A surface lined with lysine and arginine poses a particular chemical problem: its charges are comfortable in water, so a binder must offer them good partners while also finding nonpolar surface to bury. Our site, on a YhbY family putative RNA-binding protein from Bombilactobacillus, is of this kind, with basic side chains on a helix beside an exposed strand. The binder is a 74-residue miniprotein. All structures and binding outcomes here are computed predictions, and none has been checked by experiment.

Target sequence: MLNKQQQRFLKKRAQKLPASLQIGKNGLAVTNLEQLQQQLNNQELVKVSVLQNAIVSPIDVITAVQNFDRRILKIQAIGRVIVFYKRAPQKAKRNLSLEVDQIR

Starting binder: NLLAKFMRVAARLLFKGYPGGEFTDEDVEDVIDTAQILVEEQEGVELTEEEMRRYRRRFRRFVRRLRRLLRRLQ

Predicted structure:
């Protein structure tokens, strides 16, 4: 569980983050969910863009992502842009989550 | 002044993100948090917690009035 200061820190980091995953006509295919999980396992914070041609809403994306991997947290959603956070399961990949842990 | 800038930035985020007028209370909080970050960067300041309590209250009031208006237009 993230406290308010940890969430604010992640939201600040997210402003500089480019979208690295787009959800389009393929919607919530397992391959999109697996790609998101893989990116989060490596970099712990990922910005997703739900394209205008997507067959799913941003709310549908959030729900499906959290059902797919319950360790994924939504940090921010404004319109069609969503930011997710996950502590990497491999300790060697934990850079951002170590910074987050130092925030009280 | 900083309140007016915050209100303009937050409103722009809300209208651009939700042009159909459908958004949750959680969406509003994300808009508020993002507006704070953008204003702080643009103005080179750090808004205090006291200032942000006031700004949140004003924007939430604006959102309530907006929701009442949108319901009437239905």
């Amino acid at each position: 569980m993230l406290n308010k200061q940890q969430q604010r820190f992640l939201k600040k980091r997210a402003q500089k983050l480019p979208a690295s995953l787009q959800i389009g006509k393929n919607g919530l295919a397992v391959t999109n969910l697996e790609q998101l999980q893989q990116q989060l396992n490596n970099q712990e914070l990922v910005k997703v863009s739900v394209l205008q041609n997507a067959i799913v809403s941003p709310i549908d994306v959030i729900t499906a992502v959290q059902n797919f991997d319950r360790r994924i947290l939504k940090i921010q959603a404004i319109g069609r842009v969503i930011v997710f956070y996950k502590r990497a399961p491999q300790k060697a990949k934990r850079n951002l989550s170590l910074e987050v842990d130092q925030i009280r | 002044n900083l309140l007016a800038k915050f209100m303009r930035v937050a409103a722009r985020l809300l209208f651009k993100g939700y042009p159909g007028g459908e958004f949750t209370d959680e969406d509003v909080e994300d808009v508020i948090d993002t507006a704070q970050i953008l204003v702080e960067e643009q103005e080179g300041v750090e808004l205090t917690e006291e200032e942000m309590r006031r700004y949140r209250r004003r924007f939430r009031r604006f959102v309530r009035r907006l929701r009442r208006l949108l319901r009437r237009l239905q």

## Round 1: V31I

Val31, on the binder's second helix, rests against the target's Ile78. Set against the starting design, V31I is predicted to be the superior binder. Ile31 keeps the same partner, and its extra carbon probably fills the space more snugly. This becomes the working design.

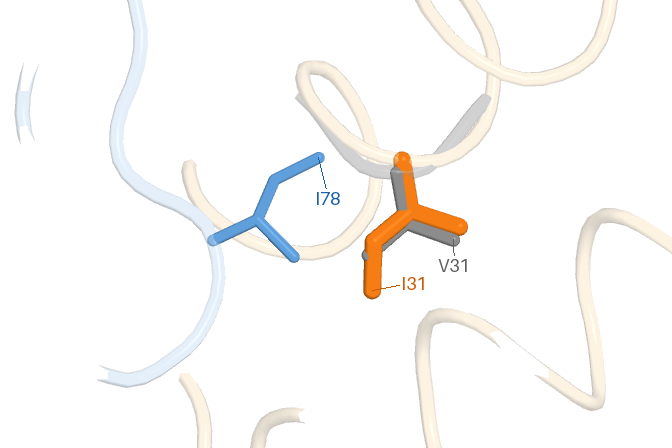
V31I beside target Ile78, with the old side chain gray, the new one orange and target residues blue. Each close-up shows one of several predicted models, with close polar atoms joined by dashes; the text follows the consensus of the predictions, so the two can differ.

## Round 2: D30N

The binder's Asp30 forms salt bridges with target Lys11 and Lys74, touches Gln76 and hydrogen-bonds to the Ala77 backbone. If tested, D30N should come out behind the working design. Asn30 only grazes the strand, and binder Tyr18 loses its bond to Ala77, although binder Leu38 gains contact with target Gln15. Asparagine has nearly the same shape, so the missing charge is the likely cause.

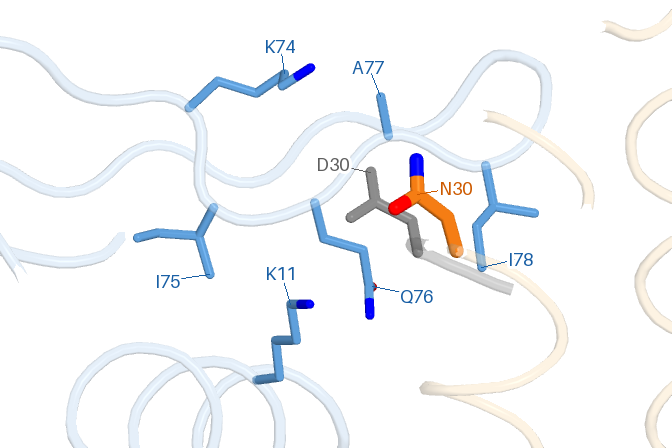
D30N with target Lys11, Lys74 and Ile75 through Ile78.

## Round 3: G17Y

Gly17, on the binder's first helix, just brushes target Gly79. With G17Y, predicted binding weakens. Tyr17 reaches target Ile78 and Gly79, but binder Tyr18 loses its hold on Ala77 and Ile78, and binder Asp30 its bridge to Lys11. The new ring apparently displaces better contacts than it supplies.

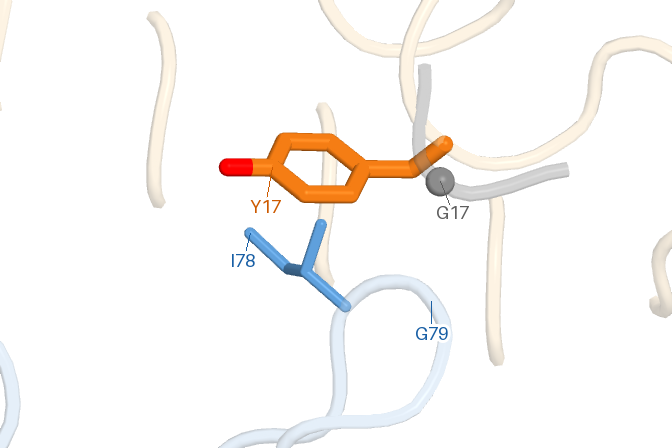
G17Y with target Ile78 and Gly79.

## Round 4: L13R and E40D

The binder's Leu13, on the first helix, lies at the edge of target Ile78, while its Glu40, on the second, pairs with target Arg8. The L13R and E40D variant is predicted to bind far worse. Asp40 keeps the salt bridge, and Arg13 skims target Gln15 and Ile78. Adding positive charge near a basic surface may be costly, but we cannot separate the two substitutions.

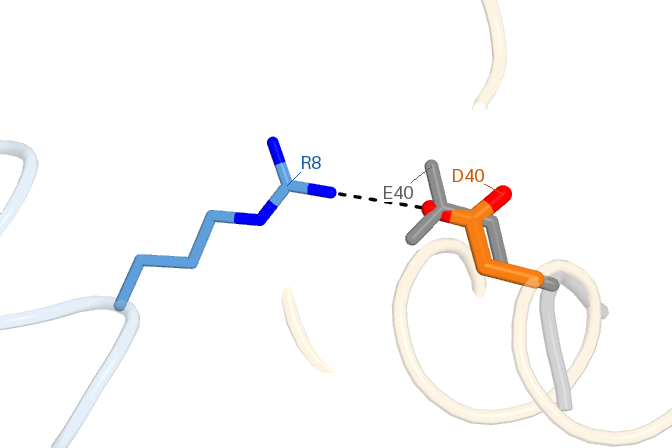
E40D with target Arg8.

## Round 5: L13A

L13A shortens the binder leucine that lightly touches target Ile78. Against the working design, its modelled binding is inferior. Ala13 has the same faint contact, so the interface offers no explanation; leucine may help support the binder's own fold.

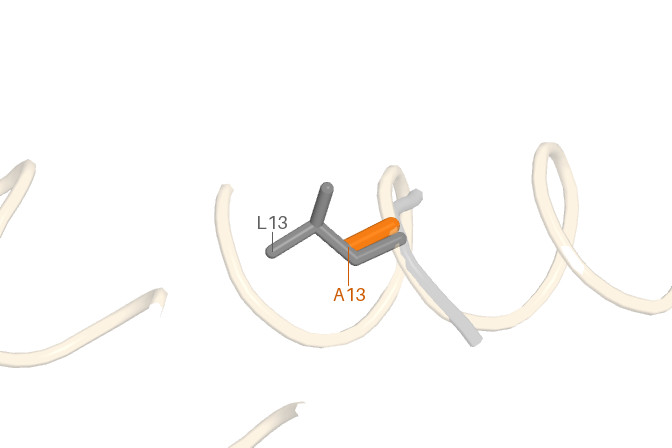
L13A, with no target residue close enough to draw.

## Round 6: I31Y

I31Y puts an aromatic ring where the binder's Ile31 meets target Ile78. We expect this variant to trail the working design. Tyr31 still meets Ile78, but binder Tyr18 loses that contact and its hydrogen bonds to the target's Ala77 and Gly79 backbone. The ring seems to crowd Tyr18 out.

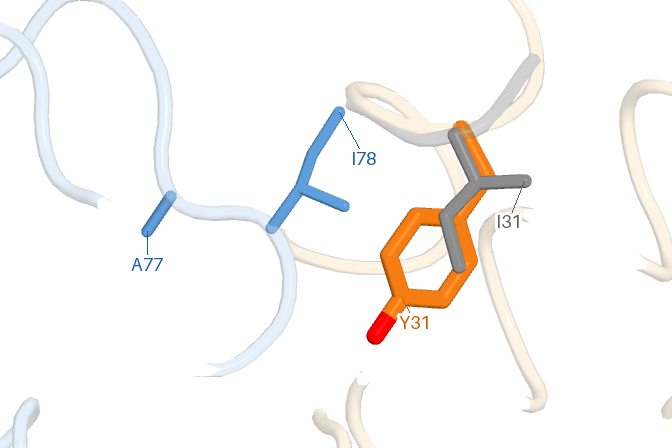
I31Y with target Ala77 and Ile78.

## Round 7: D30N and I31L

These substitutions alter the binder's Asp30, partner of target Lys11, Lys74, Gln76 and Ala77, and its Ile31, partner of Ile78. Computed binding strength falls sharply. Leu31 retains Ile78, while the D30N pattern recurs: the salt bridges vanish, binder Tyr18 releases Ala77 and binder Leu38 meets Gln15. The loss exceeds that of D30N alone, suggesting that leucine's different branching adds a cost.

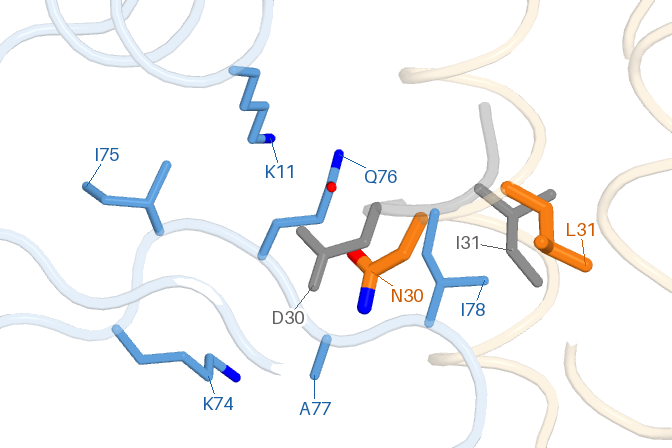
D30N and I31L with target Lys11, Lys74 and Ile75 through Ile78.

## Round 8: Y18L and E26Q

The binder's loop residue Tyr18 lies against target Ile78 and Gly79 and bonds to the Ala77 and Gly79 backbone; Glu26, on the second helix, pairs with target Lys74. The Y18L and E26Q variant is predicted to bind much worse. No reliable bound arrangement emerges. Losing the hydroxyl-bearing ring, the charge, or both could be responsible.

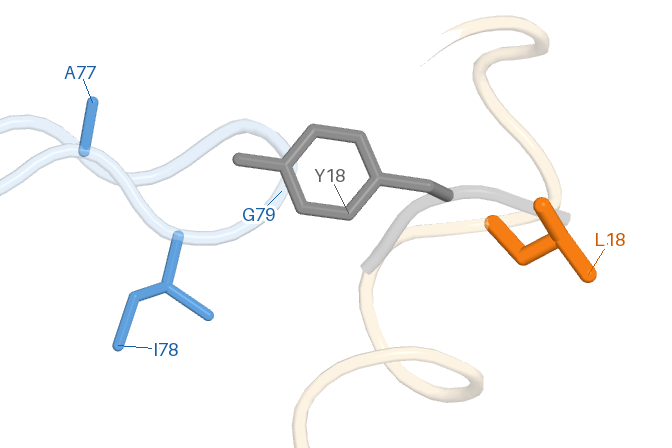
Y18L with target Ala77, Ile78 and Gly79.

## Round 9: E40Y

E40Y replaces the binder glutamate that pairs with target Arg8. Its predicted binding is far inferior to the working design's. Tyr40 finds no lasting partner, so the ring presumably offers nothing to replace the salt bridge.

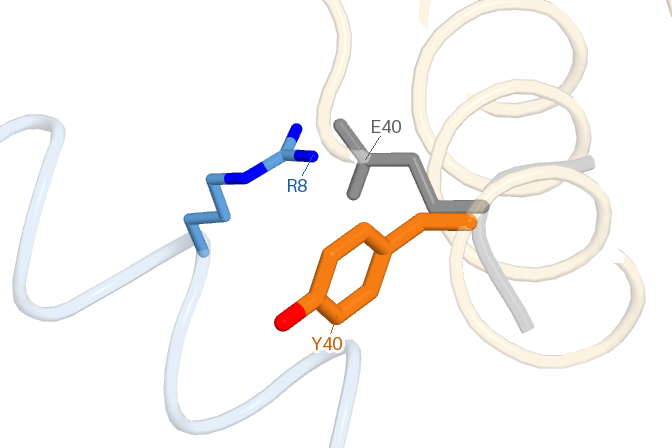
E40Y with target Arg8.

## Round 10: E40K

E40K reverses the binder's charge opposite target Arg8. This variant should finish behind the working design. Lys40 makes no stable contact, but binder Glu49 takes up a bridge to Arg8. That replacement may explain why the penalty is milder than with tyrosine.

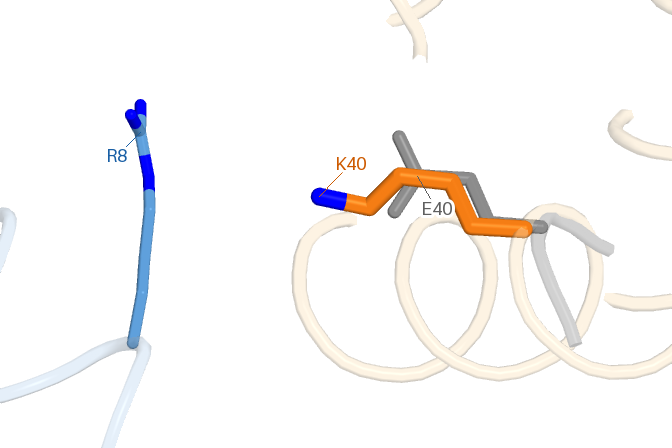
E40K with target Arg8.

## Round 11: T34V

Thr34, on the binder's second helix, hydrogen-bonds to target Gln76 and touches Ile78. With T34V, predicted binding grows stronger. Val34 nestles against target Gln15, Gln76 and Ile78, although binder Arg56 now sits near the like-charged target Arg8. Trading a hydroxyl for a methyl group probably suits this spot because nonpolar packing is worth more here than the hydrogen bond. T34V joins the working design.

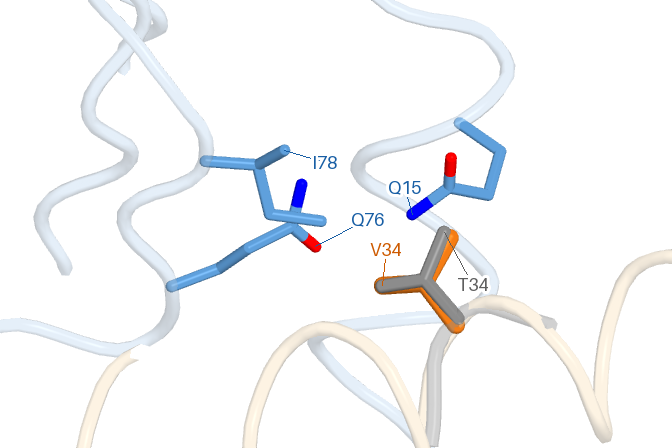
T34V with target Gln15, Gln76 and Ile78.

## Round 12: D33A and I37M

On the binder's second helix, Asp33 pairs with target Arg8 and Lys11, and Ile37 lies along Lys11 and Lys12. The D33A and I37M variant is expected to bind far worse. The model cannot place it with confidence. Lost charge pairing and a more flexible side chain are both plausible causes.

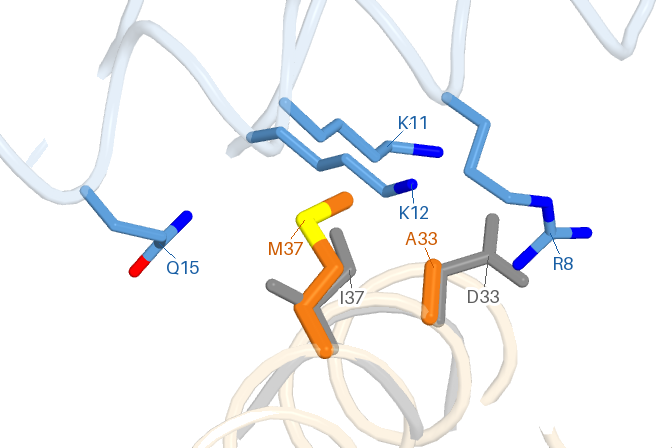
D33A and I37M, laid onto the earlier pose, with target Arg8, Lys11, Lys12 and Gln15.

## Round 13: L13V

L13V places a shorter, beta-branched residue where binder Leu13 grazes target Ile78. Compared with the working design, its computed binding is greatly inferior. Val13 now contacts Ile78, but binder Ile31 no longer does, and binder Arg56 leaves Arg8. As with alanine, the change may disturb the packing of the binder's helices.

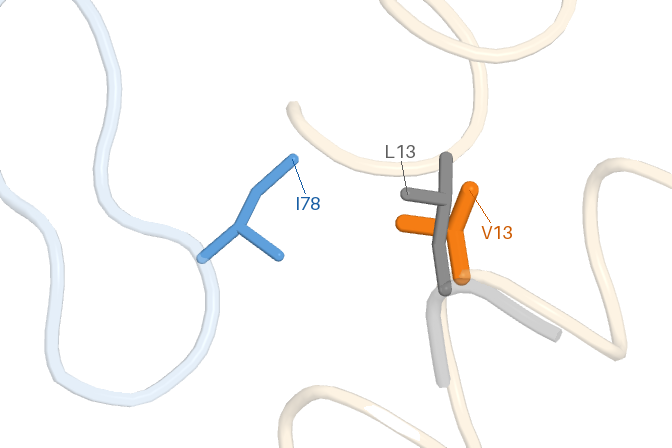
L13V with target Ile78.

## Round 14: I37W and L38V

The binder's Ile37 leans on target Lys11 and Lys12, and its neighbor Leu38 just reaches Gln15. If tested, I37W with L38V should land far behind the working design. No dependable complex is predicted. Tryptophan may be too bulky, or valine may weaken the helix.

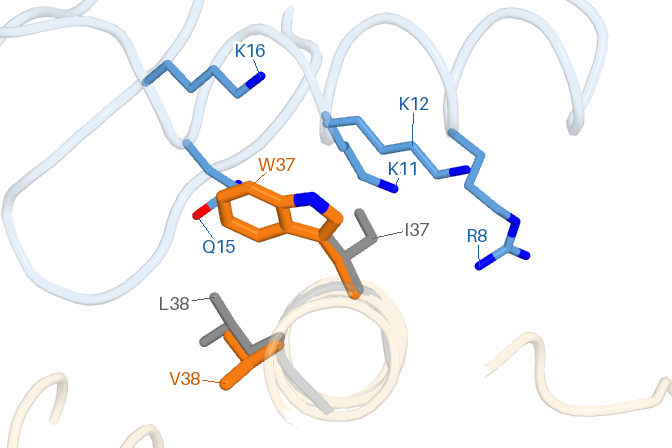
I37W and L38V, laid onto the earlier pose, with target Arg8, Lys11, Lys12, Gln15 and Lys16.

## Round 15: R12Q

Arg12, on the binder's first helix, has no regular contact with the target. With R12Q, predicted binding strength stays about the same. Gln12 also stays clear, which probably explains the tolerance. Binder Glu40 regains its bridge to target Arg8 and binder Arg56 moves away, without evident benefit. The working design keeps Arg12.

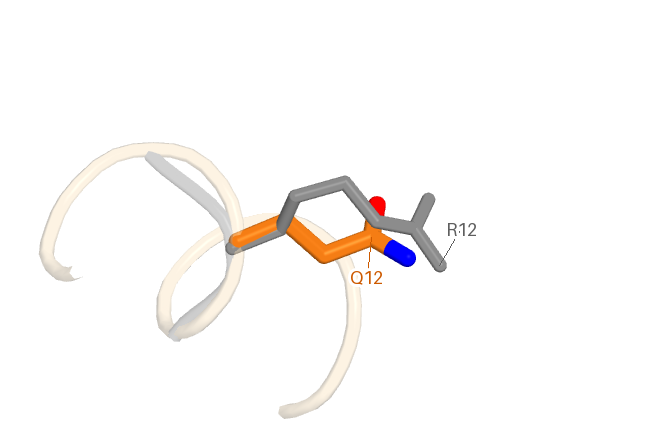
R12Q, with no target residue close enough to draw.

## Round 16: I37K

I37K puts a charge where binder Ile37 covers target Lys11 and Lys12. The variant is predicted to bind much worse. Its placement on the target becomes uncertain. A lysine here likely both spoils the packing and repels the target's lysines.

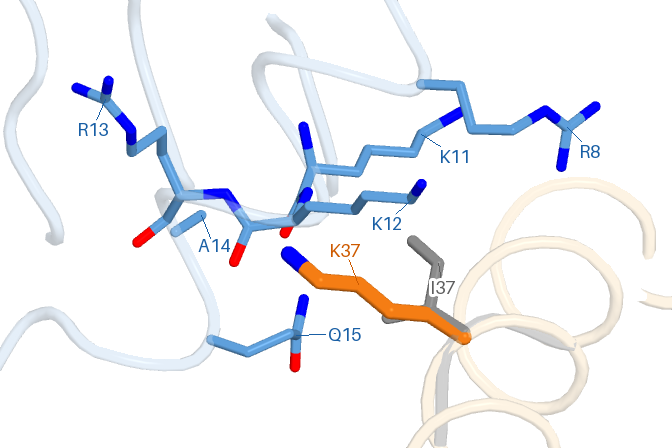
I37K, laid onto the earlier pose, with target Arg8 and Lys11 through Gln15.

## Round 17: I31Y and L38F

Aromatic rings replace binder Ile31, which touches target Ile78, and binder Leu38, which skims Gln15. Beside the working design, the variant is modelled as the inferior binder. Phe38 finds no steady partner. Tyr31 and binder Leu13 contact Ile78, but binder Tyr18 again loses Ala77, Ile78 and Gly79. This echoes round 6, so I31Y may suffice to explain the loss.

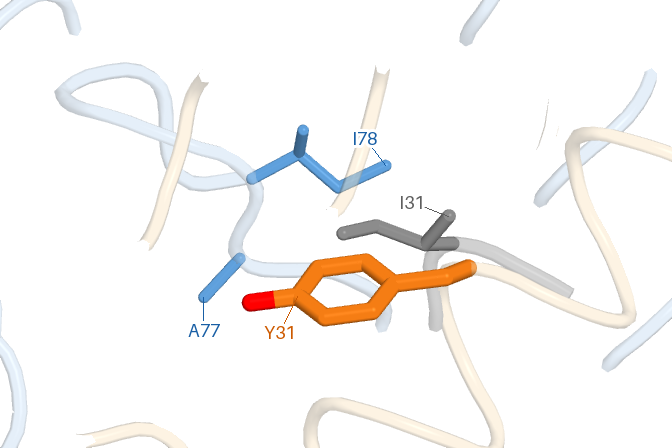
I31Y with target Ala77 and Ile78.

## Round 18: F15I and D27S

Phe15, on the binder's first helix, makes no lasting target contact, and Asp27, on the second, only brushes target Ala77. F15I with D27S should come out ahead of the working design. Ile15 and Ser27 remain just as peripheral, but binder Asp30 gains contact with target Ile78, and binder Arg56 withdraws from Arg8. The benefit seems indirect and cannot be assigned to either substitution. Both are carried forward.

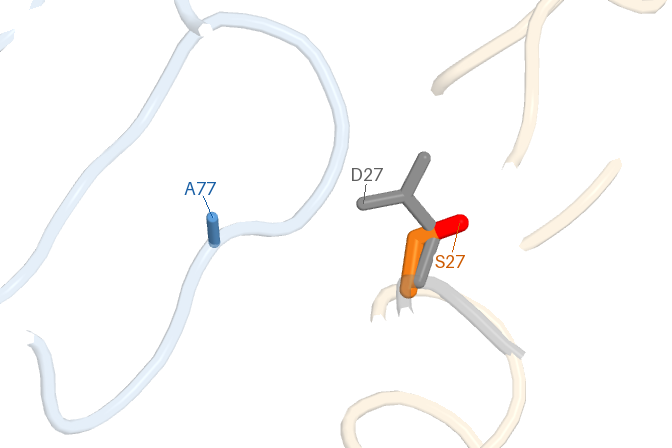
D27S with target Ala77.

## Round 19: Y18Q and E26K

Binder Tyr18 holds target Ala77 through Gly79, and binder Glu26 pairs with Lys74. With Y18Q and E26K, predicted binding declines. Neither new side chain engages the target. Binder Ser27 bonds to the Ala77 backbone and binder Gln36 to Arg8, apparently too little to compensate. As in round 8, the two positions' contributions remain entangled.

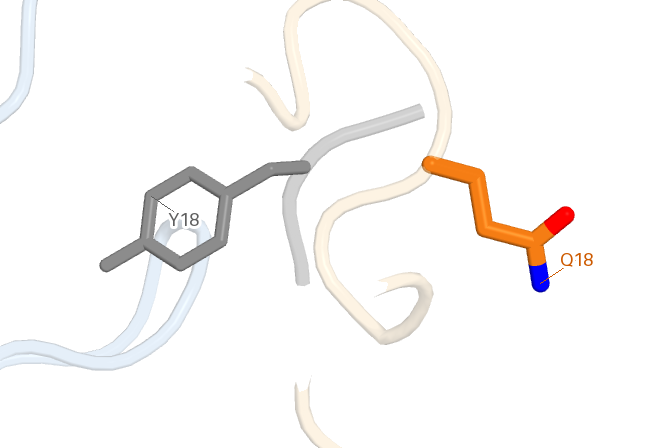
Y18Q, with the old binder laid onto the new pose and no target residue close enough to draw.

## What this target wants

The best design overall comes from round 18 and carries F15I, D27S, V31I and T34V. It is predicted to bind far better than the start, with a confidently modelled interface.

Final binder: NLLAKFMRVAARLLIKGYPGGEFTDESVEDIIDVAQILVEEQEGVELTEEEMRRYRRRFRRFVRRLRRLLRRLQ

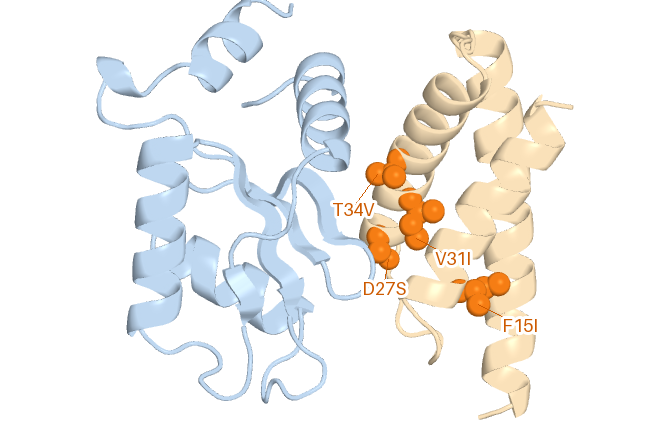
The final complex, with the target pale blue, the binder pale orange and side chains that differ from the start as orange spheres.

The predictions favor acidic side chains facing the target's positive charges. Binder Asp30, between Lys11 and Lys74, and Glu40, opposite Arg8, have the most direct support. Glu26 with Lys74, Asp33 with Lys11 and Glu41 with Lys16 complete the pattern, though none is varied alone.

They also favor compact, branched hydrophobic residues on the binder: Ile31 and Val34 around target Ile78, and Ile37 along Lys11 and Lys12. Binder Tyr18 appears to anchor the target's Ala77 to Gly79 backbone, and Leu13 is worth keeping despite its slight contact.

In these models, the things to avoid are aromatic bulk at binder positions 17 and 31, shorter side chains at 13, positive charge at 37 and 40, and loss of the acid at 30 or 40.